# Mutating a minibinder against an mRNA interferase

The target was an mRNA interferase from the Terrabacteria group.

Target sequence: MTTAWTTSPLSCGVTDWQGCQRGEVWQVQFNPSLRSEGKDEHPAVILSIDQLNRSRMPLTTIIPFTSAVPRYEGMLNVRVEPDASNGLTKISWAQPHMIRAVNRELRLVRRRGALAEADFARIQEAVRDVLGL

Starting minibinder: SSPKDRFLSLLSGFVSKYKAGNKEEARALLAEARAAAPEVDTEDAETIAATIFTILFLDDDDEDDELKKEFLEFMDSI

Backbone model:
């Protein structure tokens, strides 16, 4: 992986969707139609490995975050603290059961940061528990 | 059943054989999925394949897995 994609200074919102990498947090458009009125944009983490993210297939697989406080934390709601490096602005919960393949060109709005390895690993374990069973 | 259902069934079979270590059977199922893909709506085929790839290959520490490379080539073909 080249560092050029991850060296955007000060985590400015780089919109080069071709440079999205595993473990990055992106603002993602979830509107049912790309021409829908109103915004349905949320942060999400790039789950897929970079071999897919750089492939000719235009899809990248993501796990969305919610800031709505869940009833229970666990494999369906993985807590992540906000941090300048990850670009989350409030306590957020990754929801592995909401995994989704998205067209990276059409739906990745801007890069917000990257998860710390420990936080990403917890999400990966939750994915294995929810979907790998 | 629909072409989409058959495509999903073939790839689900690939996952099962891959996890069991049955490489030749996994390859055969992948070849069938490749042959079936033109009958499936492109967006559906891509979504199914990308999701299965992501789940099956969550870690990138398996450096030279032949079936991983074959699945990537399959995805480029559809």
């Amino acid at each position: 992986m080249t560092t050029a994609w991850t060296t955007s200074p000060l985590s400015c919102g780089v919109t080069d969707w071709q440079g999205c990498q595993r473990g990055e947090v992106w603002q993602v458009q979830f509107n049912p139609s790309l021409r829908s009125e109103g915004k349905d944009e949320h942060p999400a983490v790039i789950l897929s490995i970079d071999q897919l993210n750089r492939s000719r297939m235009p899809l990248t697989t993501i796990i969305p975050f919610t800031s709505a406080v869940p009833r229970y934390e666990g494999m369906l709601n993985v807590r992540v603290e906000p941090d300048a490096s990850n670009g989350l602005t409030k306590i957020s919960w990754a929801q592995p059961h909401m995994i989704r393949a998205v067209n990276r060109e059409l739906r990745l709005v801007r890069r917000r940061g990257a998860l710390a390895e420990a936080d990403f690993a917890r999400i990966q374990e939750a994915v294995r528990d929810v979907l790998g069973l | 059943s629909s072409p989409k259902d058959r495509f999903l069934s073939l790839l689900s079979g690939f996952v099962s054989k891959y996890k069991a270590g049955n490489k030749e059977e996994a390859r055969a199922l992948l070849a069938e999925a490749r042959a079936a893909a033109p009958e499936v709506d492109t967006e559906d085929a891509e979504t199914i394949a990308a999701t299965i790839f992501t789940i099956l290959f969550l870690d990138d520490d398996d450096e030279d897995d032949e079936l991983k490379k074959e699945f990537l080539e399959f995805m480029d073909s559809i």

Binding was never measured, and all structures and effects described here came from computational prediction.

1. E46Q+M75L was expected to help and became the current lead. Binder Gln46 lay against target Met57, Pro58 and Leu59, as the glutamate had, while binder Leu75 kept target Met57 but gave up Leu52. Binder Ile55 also gained contact with target Ile99. Removing a charge beside a nonpolar patch may have been useful, but neither mutation was tested alone.

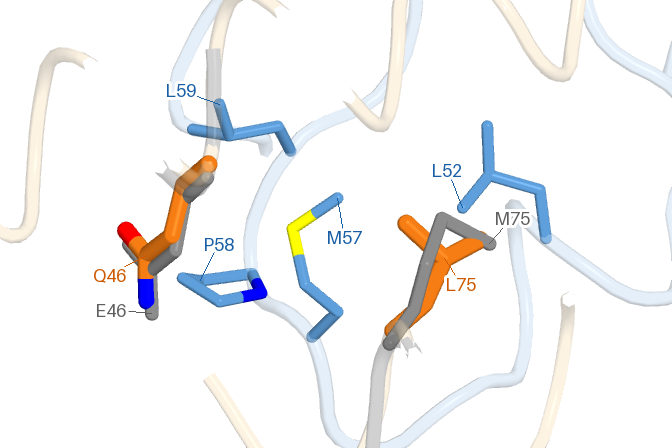
E46Q+M75L beside target Leu52, Met57, Pro58 and Leu59, with old side chains gray, new ones orange and target residues blue. Each close-up shows one of several predicted models, with close polar atoms joined by dashes; a bond that most other predictions lack is treated as absent in the text.

2. The predicted effect of K19Y+Q46E+L72P was negative, and the current lead stood. Binder Tyr19 settled against target Leu133, and binder Pro72 still met target Gln51, but the restored glutamate lost target Pro58 and Leu59. Either the returning charge or a proline disturbing the binder's fourth helix could have been responsible.

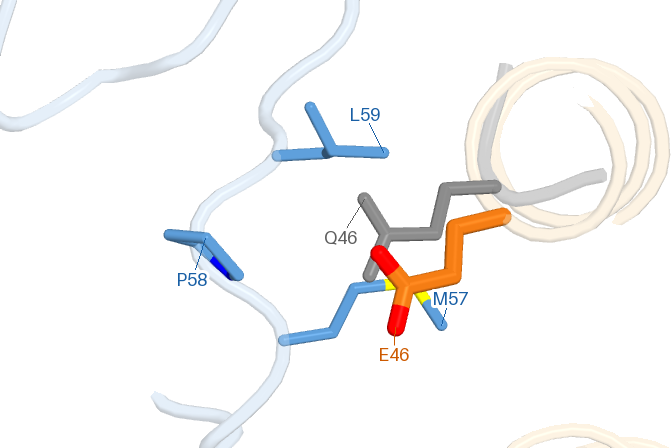
Q46E beside target Met57, Pro58 and Leu59.

3. A50Q was expected to hurt considerably and was discarded. Binder Ala50 had rested on target Leu59; glutamine also reached Leu52 and Met57, and hydrogen-bonded to Thr61 and the Leu59 backbone. However, binder Gln46 lost target Pro58 and Leu59, and binder Thr54 lost target Ser48. A long polar side chain probably fitted this largely nonpolar site poorly, despite its added contacts.

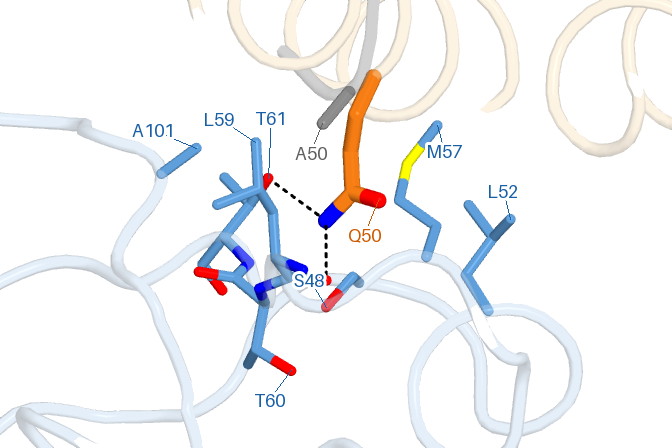
A50Q among target Leu52, Met57, Leu59 and Thr61.

4. I55R+L58S had a strongly negative predicted effect and was dropped. At binder position 55, arginine kept target Leu133 and hydrogen-bonded to its backbone, but lost Ile99 and Leu131. At binder position 58, serine surrendered leucine's packing against target Leu47, Val127 and Arg128, along with backbone hydrogen bonds to Arg22 and Gln124. The binder shifted on the target, plausibly because hydrophobic anchors had become polar.

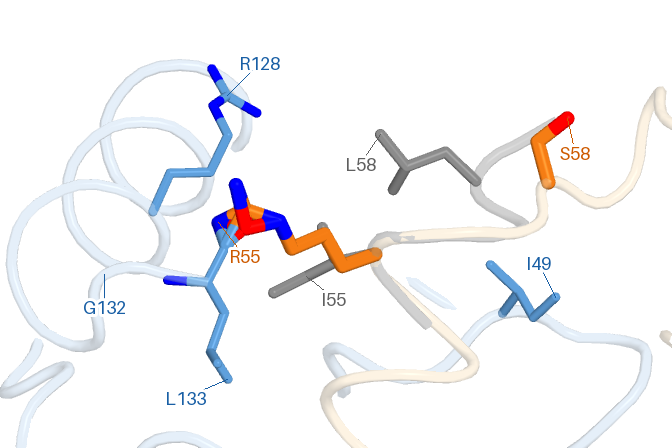
I55R+L58S near target Ile49, Arg128, Gly132 and Leu133, with the old binder laid onto the new pose.

5. For I55L the predicted effect was positive, and the mutation joined the current lead. Binder Leu55 touched target Ile99, Leu131 and Leu133 just as isoleucine had, so the contacts did not explain the gain. Leucine, which lacks a branch next to the backbone, may have suited the binder's third helix better.

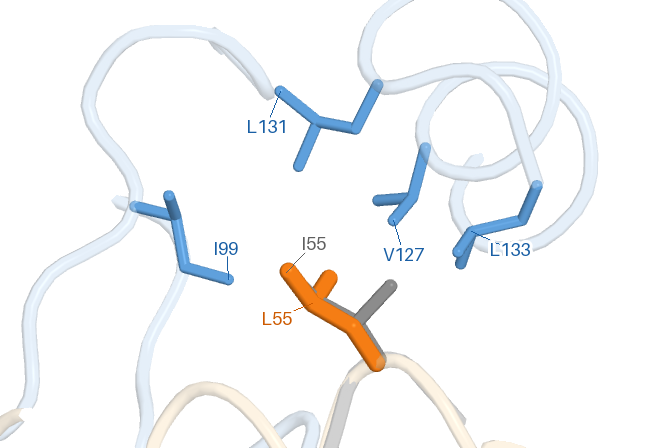
I55L among target Ile99, Val127, Leu131 and Leu133.

6. D59Q+L75E was expected to hurt greatly and was not kept. The binder could no longer be placed reliably on the target, so its new contacts were unknown. Binder Asp59 had formed salt bridges with target Arg22 and Arg128, which require a charge that glutamine lacks. Binder Leu75 had lain against target Met57, a poor partner for glutamate. Either mutation could have contributed.

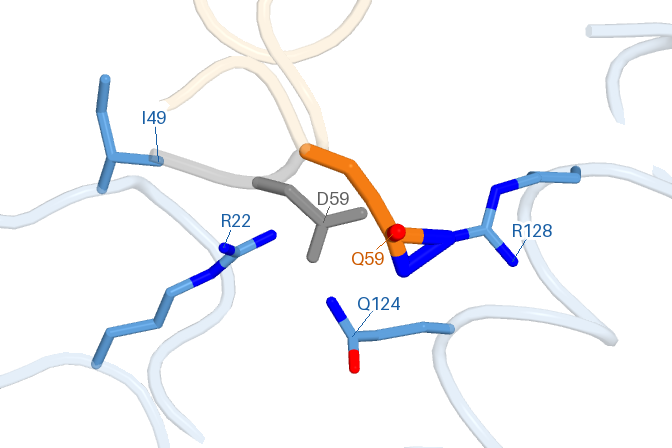
D59Q with target Arg22, Ile49, Gln124 and Arg128.

7. The prediction for F53N+L75F+I78P was strongly negative, leaving the current lead in place. Binder Phe53 had spanned target Ile49 and Leu52, whereas asparagine reached only Leu52. Binder Phe75 maintained contact with target Met57, but binder Pro78 did not. Reduced hydrophobic cover was a likely cause, though this step could not assign it to one position.

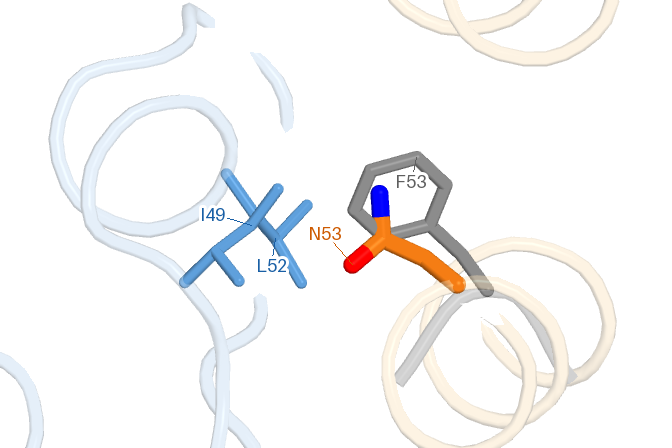
F53N beside target Ile49 and Leu52.

8. T47E+F57I was expected to hurt severely and was set aside. Binder Thr47 had only grazed target Leu59 and Ala101, as binder Phe57 had target Ile49. After the mutations, no dependable arrangement of the complex emerged, a result those faint contacts did not explain.

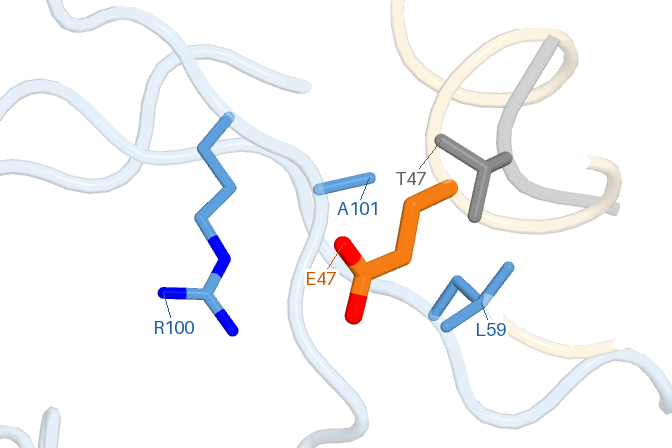
T47E with target Leu59, Arg100 and Ala101.

9. F57N had a large negative predicted effect and was rejected. Binder Asn57 made closer contact with target Ile49 and a backbone hydrogen bond to Arg22. Meanwhile, binder Leu58 lost target Leu47, and binder Asp76 lost its hydrogen bond to target Arg56. The phenylalanine may have supported the shape of the binder's loop while hardly meeting the target itself.

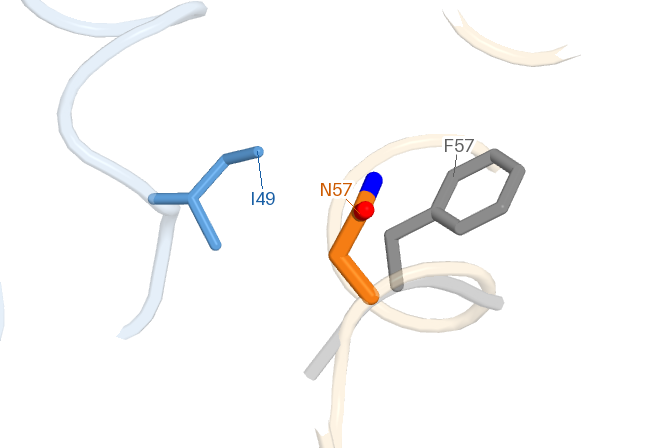
F57N beside target Ile49.

10. Q46G was expected to hurt, so glutamine stayed. Binder Gln46 had covered target Met57, Pro58 and Leu59, a surface that glycine scarcely reached. The missing side chain and glycine's tendency to loosen helices were both plausible causes.

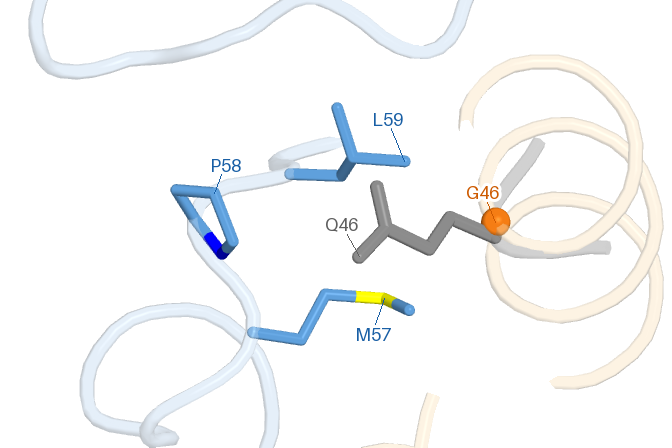
Q46G beside target Met57, Pro58 and Leu59.

11. Q46M was predicted to make little difference and was not adopted. Binder Met46 lay against target Met57, Pro58 and Leu59, as glutamine had. Together with the earlier steps, this suggested that a long, uncharged side chain was sufficient here, with no clear reward for extra hydrophobicity.

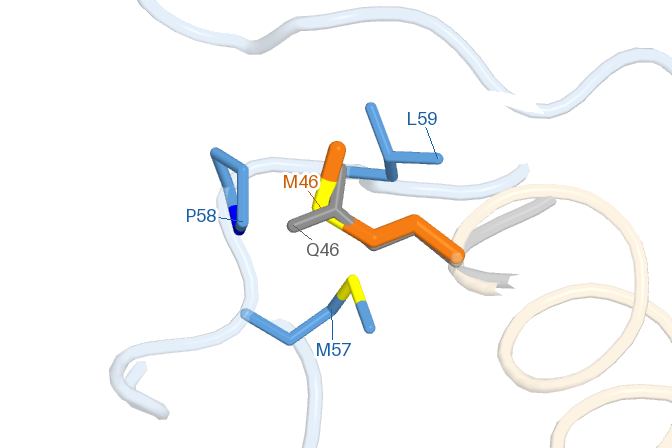
Q46M beside target Met57, Pro58 and Leu59.

12. The predicted effect of D59A was strongly negative, and aspartate was retained. Binder Ala59 lost the salt bridges to target Arg22 and Arg128 and the hydrogen bond to Gln124. With no other contacts changing, the result pointed to the value of a carboxylate between these arginines, consistent with step 6.

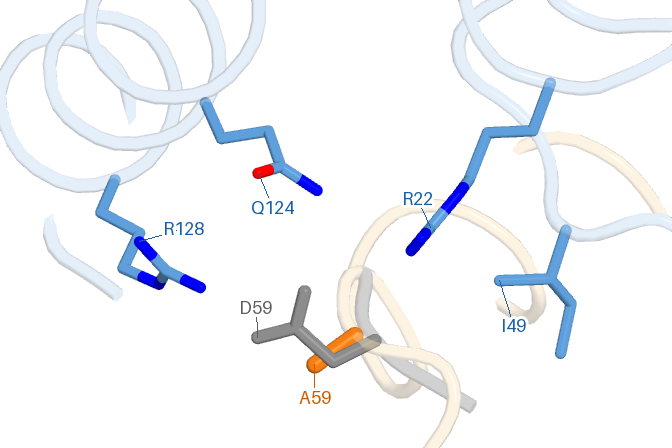
D59A with target Arg22, Ile49, Gln124 and Arg128.

13. A50V+T51V+D76Q was expected to help, and all three mutations entered the current lead. Where alanine had made only glancing contact, binder Val50 nestled against target Leu52, Met57, Leu59 and Ala101. Binder Val51 remained peripheral, and binder Gln76 added target Ser55 while keeping the hydrogen bond to the Arg56 backbone. Some packing by binder Gln46 and Ile78 was lost. Compact, nonpolar valine may have filled the site that glutamine suited poorly in step 3, but its contribution was not isolated.

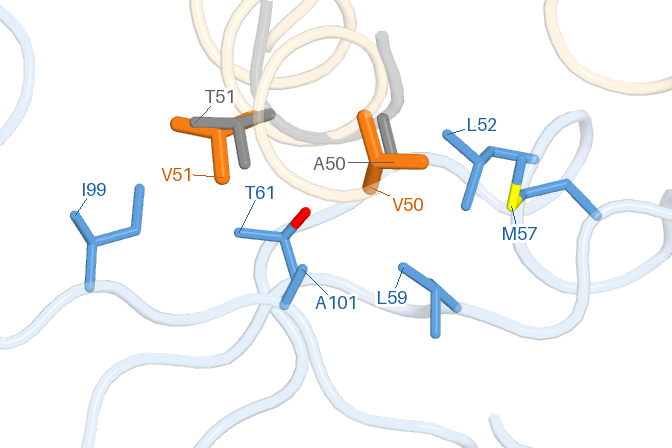
A50V+T51V among target Leu52, Met57, Leu59, Thr61, Ile99 and Ala101.

14. F57I+E63Q was expected to hurt substantially and went no further. Both new side chains gained packing against target Ile49, but binder Lys19 lost its packing and hydrogen bond with target Leu133, and binder Thr54 lost target Ser48. As in steps 8 and 9, removing binder Phe57 may have unsettled the loop, although E63Q could also have mattered.

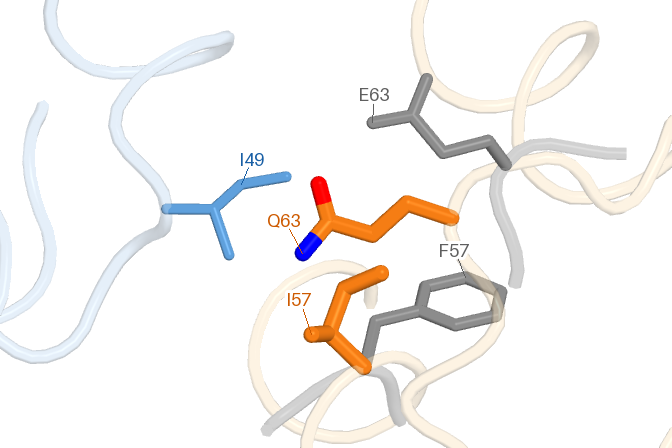
F57I+E63Q near target Ile49, with the old binder laid onto the new pose.

15. For L56E+F57Y+L58F the predicted effect was strongly negative, and the current lead was unchanged. Binder Glu56 found no lasting partner, and binder Tyr57 only brushed the target. Binder Phe58 kept leucine's packing partners but lost its backbone hydrogen bond to target Gln124, while binder Asp59 lost its salt bridge to target Arg22. Bulkier side chains might have distorted the loop, though the mutations could not be judged separately.

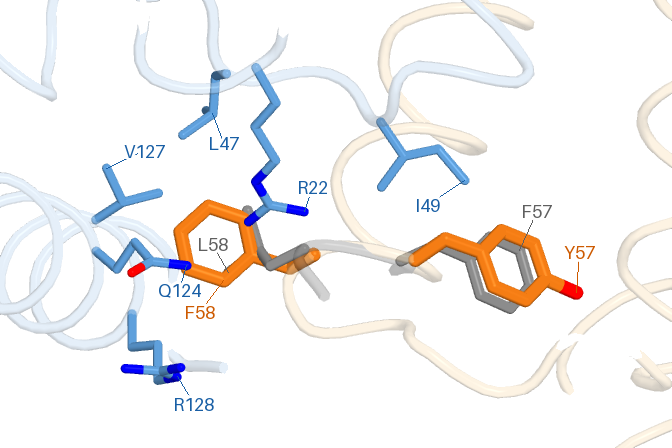
F57Y+L58F among target Arg22, Leu47, Ile49, Gln124, Val127 and Arg128.

16. S12M+S16F+L72F had an essentially neutral predicted effect and was not carried forward. Binder Met12 made no steady contact, binder Phe16 reached target Leu133, and binder Phe72 kept leucine's contacts with target Gln51 and Leu52. The added packing may have been offset by losses, including the salt bridge from binder Asp59 to target Arg22.

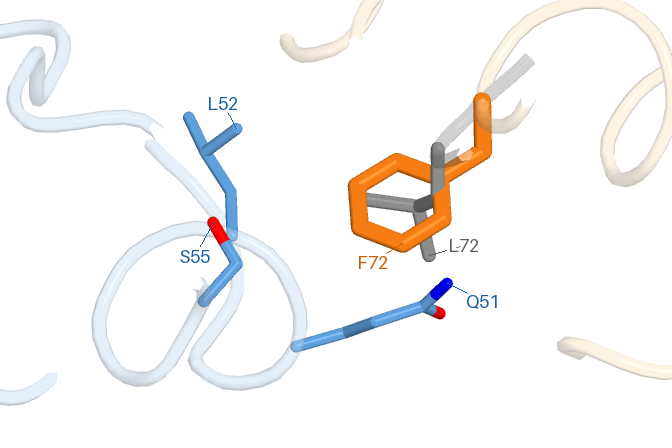
L72F beside target Gln51, Leu52 and Ser55.

The best design overall came from step 13 and carried E46Q+A50V+T51V+I55L+M75L+D76Q. It was predicted to be far better than the starting design, and its interface was modelled with confidence.

Final minibinder: SSPKDRFLSLLSGFVSKYKAGNKEEARALLAEARAAAPEVDTEDAQTIAVVIFTLLFLDDDDEDDELKKEFLEFLQSI

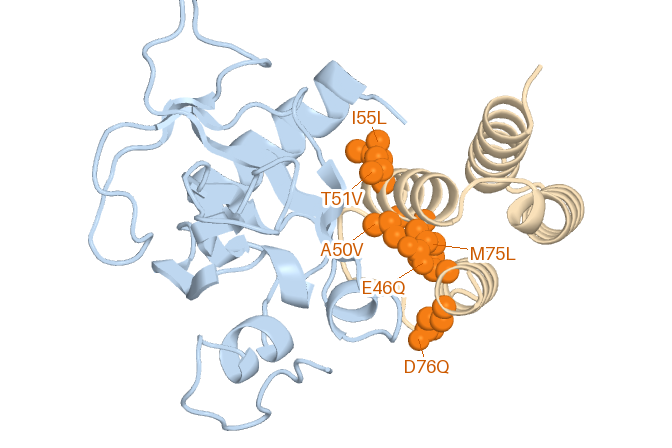
The final complex, with the target pale blue, the binder pale orange and side chains that differ from the start as orange spheres.

Against this target, the predictions favored a largely hydrophobic face on the binder's third helix. There, Val50 met target Leu52, Met57, Leu59 and Ala101; binder Phe53 covered target Ile49 and Leu52; and binder Leu55 reached target Ile99, Leu131 and Leu133. Binder Thr54 added a hydrogen bond to target Thr61. In the following binder loop, they favored phenylalanine at 57, leucine at 58 against target Leu47 and Val127, and aspartate at 59 paired with target Arg22 and Arg128.

Around this core, the favored design had a long, uncharged side chain at binder position 46 and leucines at 72 and 75, together covering target Gln51, Leu52 and Met57. Binder Lys19 and Gln76 supplied hydrogen bonds to the target backbone.

Single mutations argued against removing the binder's charge at 59 and against glutamine at 50, glycine at 46 or asparagine at 57. Combined mutations also cautioned, less directly, against polar replacements at 53, 55, 58 and 75 and proline within the fourth helix. Added contacts alone did not reliably improve the prediction, particularly when established ones were lost.